A leucine in a loop of the Clp R domain of the chaperone ClpB, from Propionibacterium freudenreichii subsp. shermanii, lay at the heart of the site addressed by a 63-residue minibinder. All structures and outcomes were computed, and none was measured in an experiment.

Target sequence: TEKLTTMSRDAVTAAVRLALTKGNPTAEPVHLLHAMLMVPESSVAPLLKAVGADAARVDGAASAAIDKLPSSSGSSVAQPQLSGALARVLADAETRADKLGDQFVSTEHLLIALAEVDSDAKNILASNGVTTAALEKAFNDSRGD

Starting binder: SEEEEEERMIAALNEQFQLFVQALEEDGEGSEEADEELFDFFLAMVRALARFQERREEEAKEQ

A model of the two together, with the target as the first chain:
Amino acid sequence: TEKLTTMSRDAVTAAVRLALTKGNPTAEPVHLLHAMLMVPESSVAPLLKAVGADAARVDGAASAAIDKLPSSSGSSVAQPQLSGALARVLADAETRADKLGDQFVSTEHLLIALAEVDSDAKNILASNGVTTAALEKAFNDSRGD
Amino acid sequence: SEEEEEERMIAALNEQFQLFVQALEEDGEGSEEADEELFDFFLAMVRALARFQERREEEAKEQ
Repeated sequence: TEKLTTMSRDAVTAAVRLALTKGNPTAEPVHLLHAMLMVPESSVAPLLKAVGADAARVDGAASAAIDKLPSSSGSSVAQPQLSGALARVLADAETRADKLGDQFVSTEHLLIALAEVDSDAKNILASNGVTTAALEKAFNDSRGD
Repeated sequence: SEEEEEERMIAALNEQFQLFVQALEEDGEGSEEADEELFDFFLAMVRALARFQERREEEAKEQ
């Protein structure tokens, strides 16, 4: 319901703040993956556990990927741009919510989108056995649809 | 081309994203309604991109 949109907003906001803090020129899917794992009451960690993944290993890989991104410092650093990959993740999550009849995009929709759309985040998830199909099944099972 | 149209939609989405990012940097004791309005506009544009990508995906399946 309304709280689900709040959690997704918080995750996206935290991802943007992370890119700002790190001085990254773009906000990337790995920023969102890490930020979502930092939201303590979201269903992201339980969903990862349901498909057999270790959330701490996933987050460690996401953090390492963020540390390898270009970064800069100084007063002239521009705001991060929206990467095409992150735009496509958000769009994919919106489509998933819509097709399921959900009125709000949740962190579960975002996680499944991260596993689907090509990016380092997808590769990290896949390396940990987290696929779109596995997440879709776990998500549908948890909601009783 | 449809690739060029998608790129234009992503560029427009990035422009709205920049307004949201700027509001976050200025976030303090300011209006939360303004931040929500900017985020809602951003999401509306995400929906537009999603519908465009759905149409392309549907067309690909019909091939």

That leucine, target Leu82, met both binder helices, through Leu13, Asn14 and Phe17 in the first and Phe42 in the second. Around it the target offered nonpolar surface at Val16, Ala87, Leu90 and Ala91, bordered by charged Arg9, Arg88 and Glu94. Each round edited the best binder so far, the parent, and was compared with it.

## Round 1: Glu6Asn

Glu6Asn was predicted to destabilize the complex greatly. In the first helix, Glu6 had formed a salt bridge with target Arg88, whereas the shorter, neutral asparagine found no steady partner. Binder Asn14 and Leu49 also lost packing, so the damage may have extended beyond the charge pair. The parent was kept.

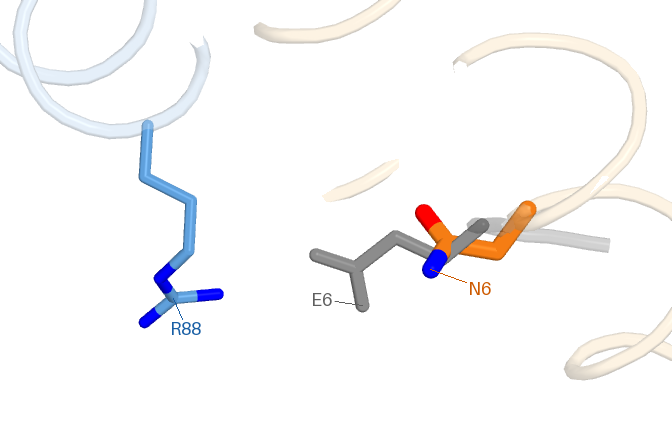
Glu6Asn is shown beside target Arg88, with the old side chain gray, the new one orange and target residues blue. Throughout, dashed lines are the polar contacts of just the one model drawn; the text counts only contacts that most of the models share.

## Round 2: Arg47Glu

Arg47Glu was superior by the score and became the parent. This second-helix position gave up its salt bridge with target Glu94 and placed a negative charge near both that residue and target Glu2. Binder Arg51 took over the bridge and hydrogen-bonded to target Thr95. That may have offset the repulsion, but the contacts did not clearly explain a net gain.

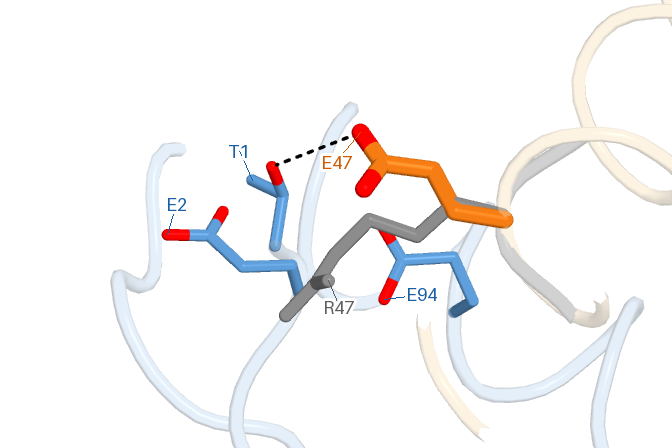
Arg47Glu is shown with target Thr1, Glu2 and Glu94.

## Round 3: Phe20Leu

Phe20Leu left the score essentially unchanged and was not adopted. The first-helix phenylalanine had only grazed target Thr13, and leucine made no lasting contact. The salt bridge from binder Asp40 to target Arg9 also disappeared, with no evident net cost.

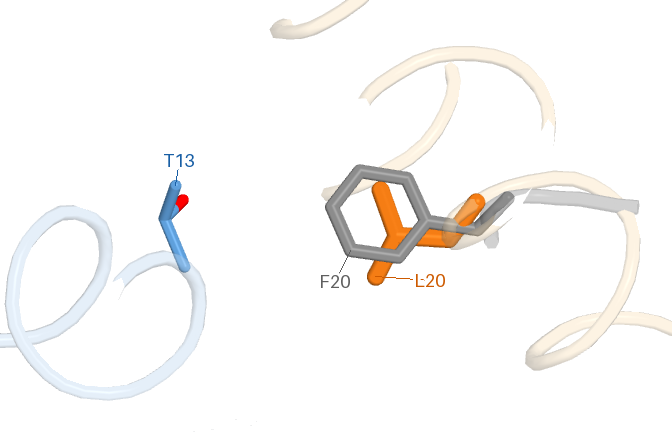
Phe20Leu is shown with target Thr13.

## Round 4: Ile10Thr

Ile10Thr was predicted to be about neutral, so the parent stayed. Isoleucine had brushed target Gly84, Ala87 and Arg88, and the smaller, polar threonine lost touch with them. Binder Glu6 lost its bridge to target Arg88, while binder Phe20 and Val46 gained packing. The new packing may have compensated, or the bridge alone may not have explained round 1.

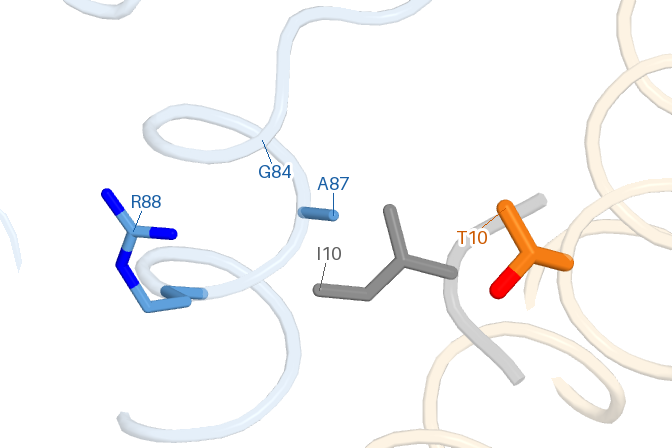
Ile10Thr is shown with target Gly84, Ala87 and Arg88.

## Round 5: Gln22His

With Gln22His, the design was on a par with the parent, which was retained. Histidine turned a glancing contact with target Gln79 into a hydrogen bond. Such a bond at the interface edge probably offered little over bonding to water.

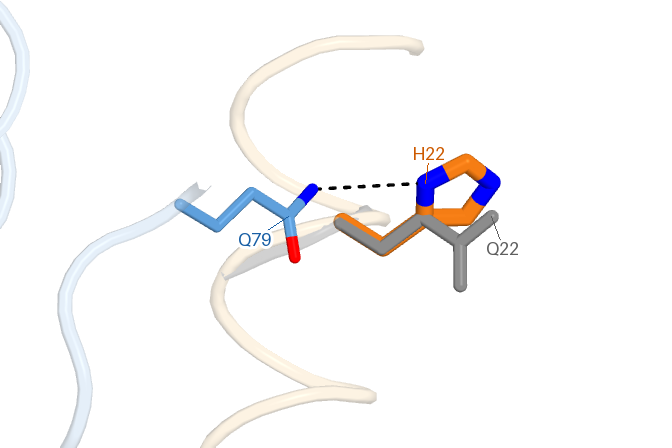
Gln22His is shown with target Gln79.

## Round 6: Leu13Ala

Leu13Ala was predicted to stabilize the complex and was carried forward. Leucine had packed against target Leu82, which alanine only just reached, and binder Glu47 moved its packing from target Glu94 to Thr1. A small side chain that favors helices may have let the binder sit more comfortably, although the contacts themselves did not account for the gain.

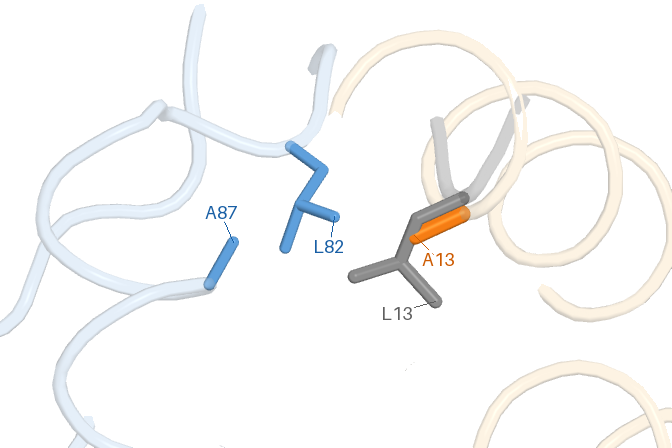
Leu13Ala is shown with target Leu82 and Ala87.

## Round 7: Gln22Met/Leu24Met/Phe39Tyr

Gln22Met/Leu24Met/Phe39Tyr was inferior by the score and was discarded. Both methionines preserved the earlier contacts, Met22 lightly with target Gln79 and Met24 with target Thr13, Val16 and Arg17. In the second helix, Phe39 had rested on target Leu4, Arg9 and Val12, but tyrosine met Thr1 instead, and binder Phe42 left target Leu82 and Leu90. The added hydroxyl may have suited this largely nonpolar patch poorly, though its effect was not isolated.

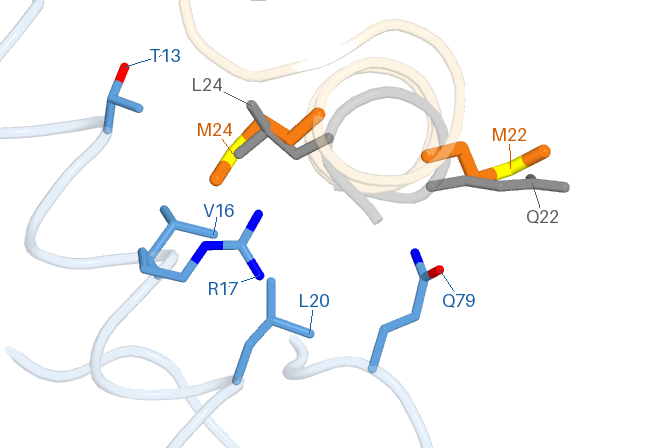
Leu24Met and Gln22Met are shown with target Thr13, Val16, Arg17, Leu20 and Gln79.

## Round 8: Asp40Gln/Phe42Val/Ala50Val

The prediction for Asp40Gln/Phe42Val/Ala50Val was a less stable complex, and the parent stood. Neutral Gln40 lost the salt bridge to target Arg9, while Val50 still packed against target Ala91 and Glu94. In a shifted pose, Val42 met target Glu2 and Leu4 instead of Leu82 and Leu90, and binder Phe39 lost its packing. Removing the large ring from the center was a plausible cause, but the edits could not be separated.

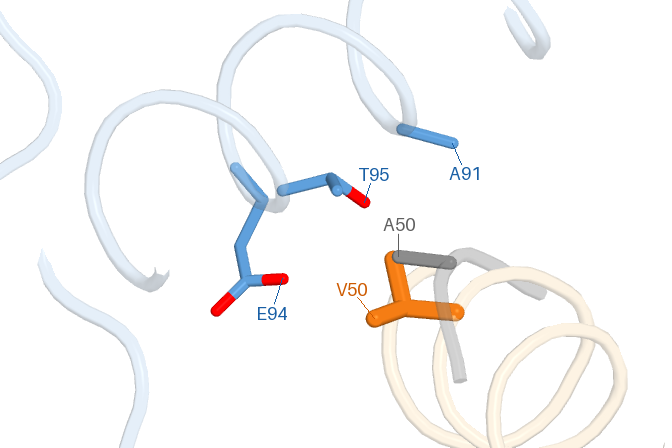
Ala50Val is shown with target Ala91, Glu94 and Thr95.

## Round 9: Glu25Gln

Glu25Gln made no appreciable difference to the score and was not kept. Near the end of the first helix, glutamate had lightly touched target Leu20 and Gln79. Glutamine packed on the former and hydrogen-bonded to the latter, suggesting that neither the charge nor these peripheral contacts mattered much.

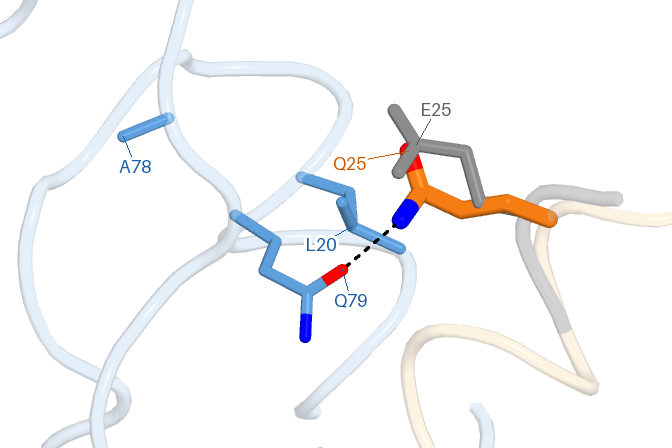
Glu25Gln is shown with target Leu20, Ala78 and Gln79.

## Round 10: Ala13Gly/Phe17Tyr/Asp40Tyr

Ala13Gly/Phe17Tyr/Asp40Tyr proved far inferior by the score and was dropped. Gly13 lost its slight contact with target Leu82, and Tyr40 could not replace the bridge to target Arg9. Tyr17 hydrogen-bonded to the backbone of target Pro80 but gave up the phenylalanine's packing on target Val16 and Ala27. The binder shifted, and its Asn14 lost hydrogen bonds to target Gln81 and Leu82. Glycine's flexibility or the new hydroxyl at position 17 could have contributed.

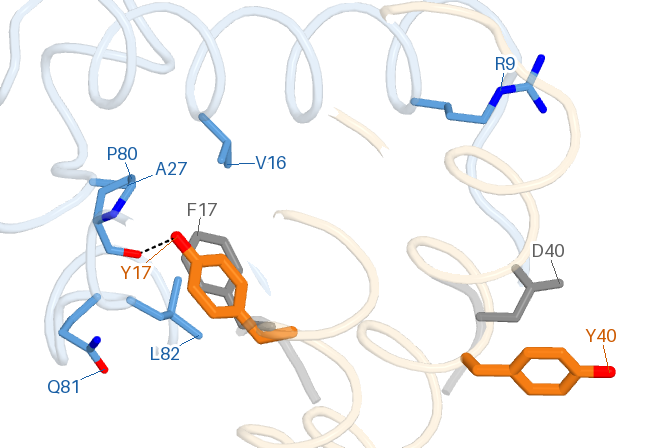
Phe17Tyr and Asp40Tyr are shown with target Arg9, Val16, Ala27, Pro80, Gln81 and Leu82.

## Round 11: Gln18Leu

Gln18Leu was predicted to leave stability about the same, and the parent remained. Glutamine had hydrogen-bonded along the target loop from Gln79 to Gln81. Leucine simply packed on Gln81, while binder Glu25 gained a bond to target Gln79, so packing and a neighboring bond apparently sufficed.

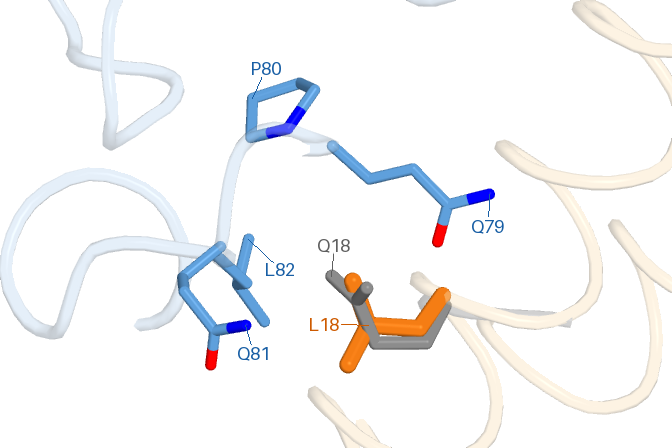
Gln18Leu is shown with target Gln79, Pro80, Gln81 and Leu82.

## Round 12: Ile10Asn/Glu25His/Leu43Asp

Ile10Asn/Glu25His/Leu43Asp was predicted to destabilize the complex severely and was rejected. Asn10 loosened the packing on target Gly84 and Ala87, and His25 remained peripheral. Asp43 replaced a nonpolar contact with target Leu4 by a like charge near target Glu2, and the pose moved. Since positions 10 and 25 had tolerated other edits, the aspartate was the likeliest cause, though it was not tested alone.

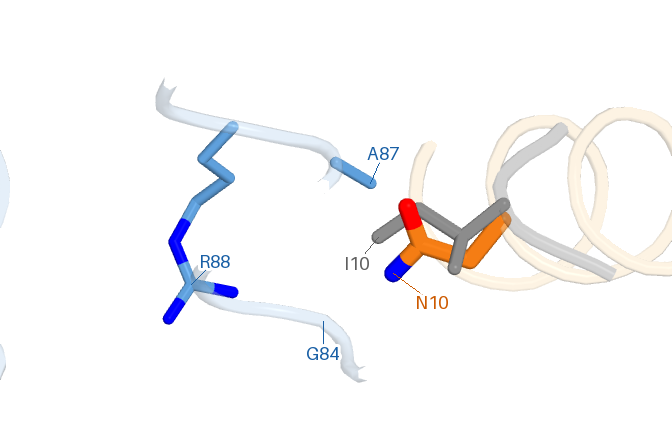
Ile10Asn is shown with target Gly84, Ala87 and Arg88.

## Round 13: Leu24Pro/Phe39Met/Phe42Leu

By the score, Leu24Pro/Phe39Met/Phe42Leu was much inferior, and it was set aside. The binder could not be placed reliably, so its new contacts were unknown. Proline may have distorted the first helix where Leu24 had met target Thr13, Val16 and Arg17. The other edits removed the rings that had covered target Leu4, Val12, Leu82 and Leu90.

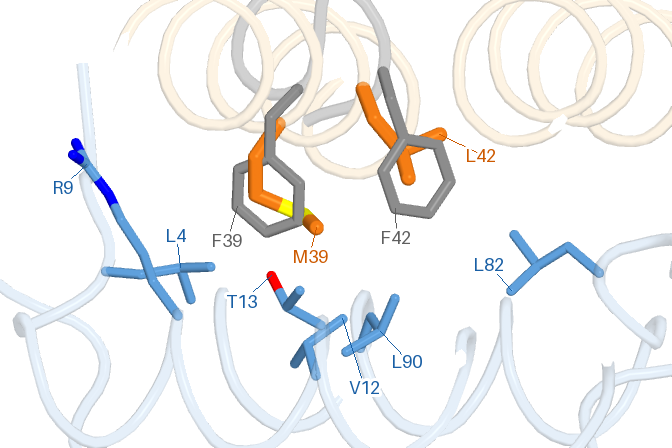
Phe39Met and Phe42Leu are shown with target Leu4, Arg9, Val12, Thr13, Leu82 and Leu90.

## Round 14: Phe42Val/Glu47Ala/Ala50Val

A large destabilization was predicted for Phe42Val/Glu47Ala/Ala50Val, leaving the parent in place. Val42 again abandoned target Leu82 and Leu90 for Leu4 as the binder shifted. Ala47 lost contact with target Thr1, and Val50 only skimmed target Ala91, Glu94 and Thr95. Both valines had also appeared in round 8, suggesting that one or both fitted the second helix's binding face poorly.

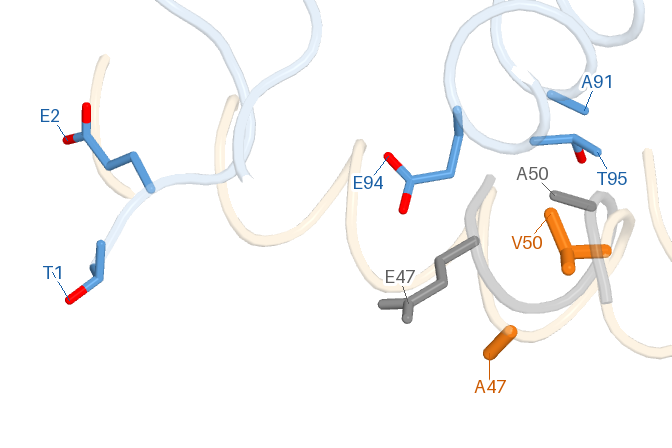
Ala50Val and Glu47Ala are shown with target Thr1, Glu2, Ala91, Glu94 and Thr95.

## Round 15: Glu6Tyr/Gln18Ser/Leu24Ile

Glu6Tyr/Gln18Ser/Leu24Ile was markedly inferior by the score and was not pursued. Tyr6 lost the salt bridge to target Arg88, the short Ser18 lost the hydrogen bonds to the target loop, and Ile24 no longer packed on target Arg17. The result echoed round 1, including the loss of binder Leu49 packing on target Ala87, but any of the edits could have contributed.

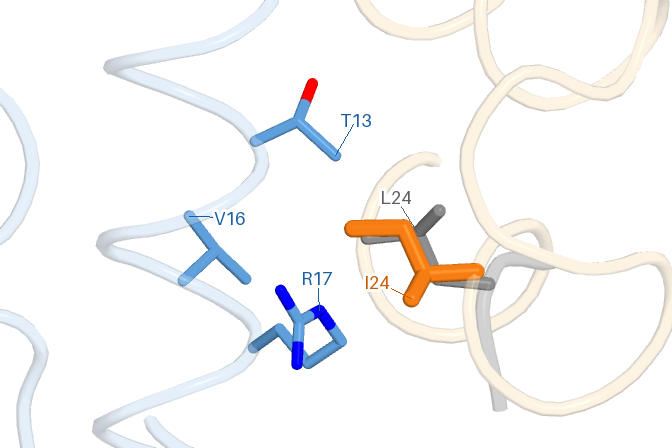
Leu24Ile is shown with target Thr13, Val16 and Arg17.

## Round 16: Glu25Asn

Glu25Asn roughly matched the parent by the score and did not replace it. Asparagine packed on target Leu20, which glutamate had only grazed. As with glutamine, closer contact at this edge seemed to count for little.

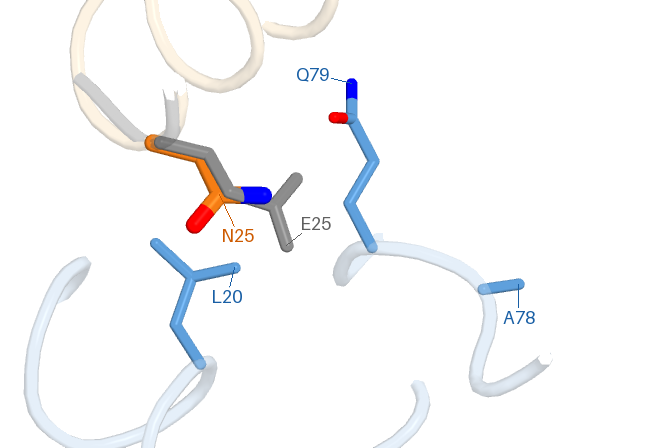
Glu25Asn is shown with target Leu20, Ala78 and Gln79.

## Round 17: Arg51Lys

Arg51Lys had no clear effect on predicted stability, and arginine was retained. Lysine kept the positive charge but neither the salt bridge to target Glu94 nor the hydrogen bond to target Thr95. Those contacts thus appeared dispensable, which weakened them as an explanation for round 2.

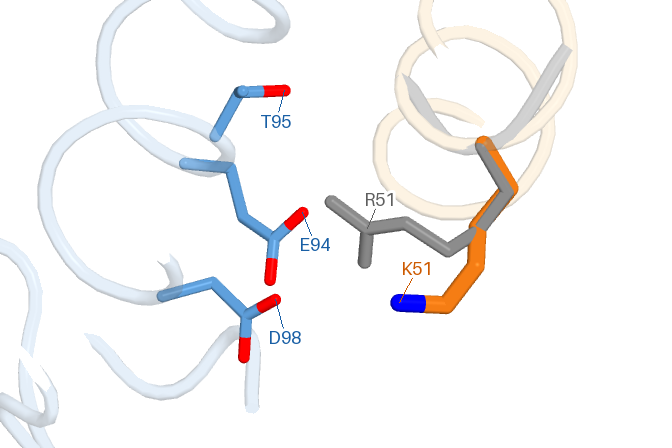
Arg51Lys is shown with target Glu94, Thr95 and Asp98.

## Round 18: Asp35Gln/Leu43Trp/Glu47Lys

Asp35Gln/Leu43Trp/Glu47Lys was predicted to stabilize the complex and was adopted. Trp43 kept the leucine's packing on target Leu4, extended it to target Leu90 and hydrogen-bonded to target Glu94, a fitting role for a broad ring with an NH donor. Lys47 packed against Glu94 without the former like-charge pairing. Gln35 lightly touched target Arg9 and Arg17, where aspartate had made no steady contact. No variant separated these contributions.

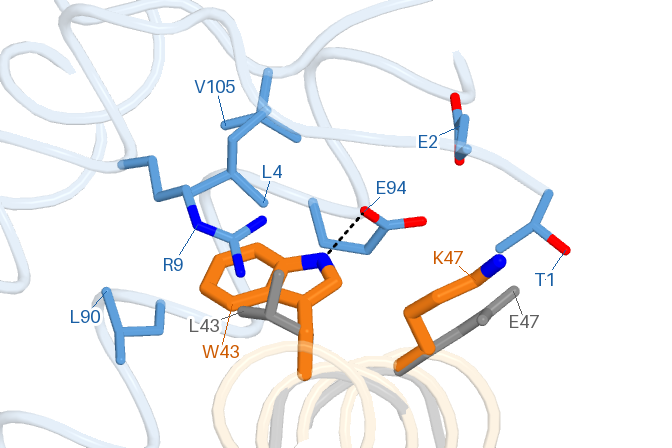
Glu47Lys and Leu43Trp are shown with target Thr1, Glu2, Leu4, Arg9, Leu90, Glu94 and Val105.

## The resulting binder

The design from round 18 was the best overall and far superior to the start by the score. It carried Leu13Ala/Asp35Gln/Leu43Trp/Arg47Lys, and its interface was predicted with confidence.

Final binder: SEEEEEERMIAAANEQFQLFVQALEEDGEGSEEAQEELFDFFWAMVKALARFQERREEEAKEQ

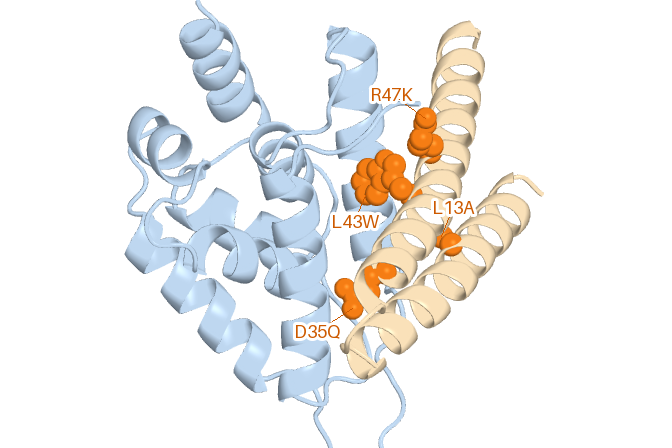
The whole final complex is shown with the target pale blue, the binder pale orange and side chains that differ from the start as orange spheres.

## What the predictions favored

The predictions favored a nonpolar core of binder Phe17, Leu24, Phe39 and Phe42 over target Leu4, Val12, Val16, Leu82 and Leu90, with Ala50 against target Ala91. Support for these came from contacts and combined edits. Single edits gave firmer evidence for glutamate at binder position 6, facing target Arg88, and for alanine over leucine at 13. Binder Asn14 supplied hydrogen bonds to the target loop, while tryptophan at 43 and lysine at 47 suited the surface around target Leu90 and Glu94 as part of a joint edit. Binder positions 10, 18, 20, 22, 25 and 51 tolerated the single substitutions tried, and extra hydrogen bonds at the edge brought no predicted gain.

The predictions argued against replacing Glu6 with a neutral residue. With less certainty, because the edits came in groups, they also disfavored shrinking Phe42, tyrosine at 17 or 39, aspartate at 43, valine at 50, and glycine or proline in the first helix.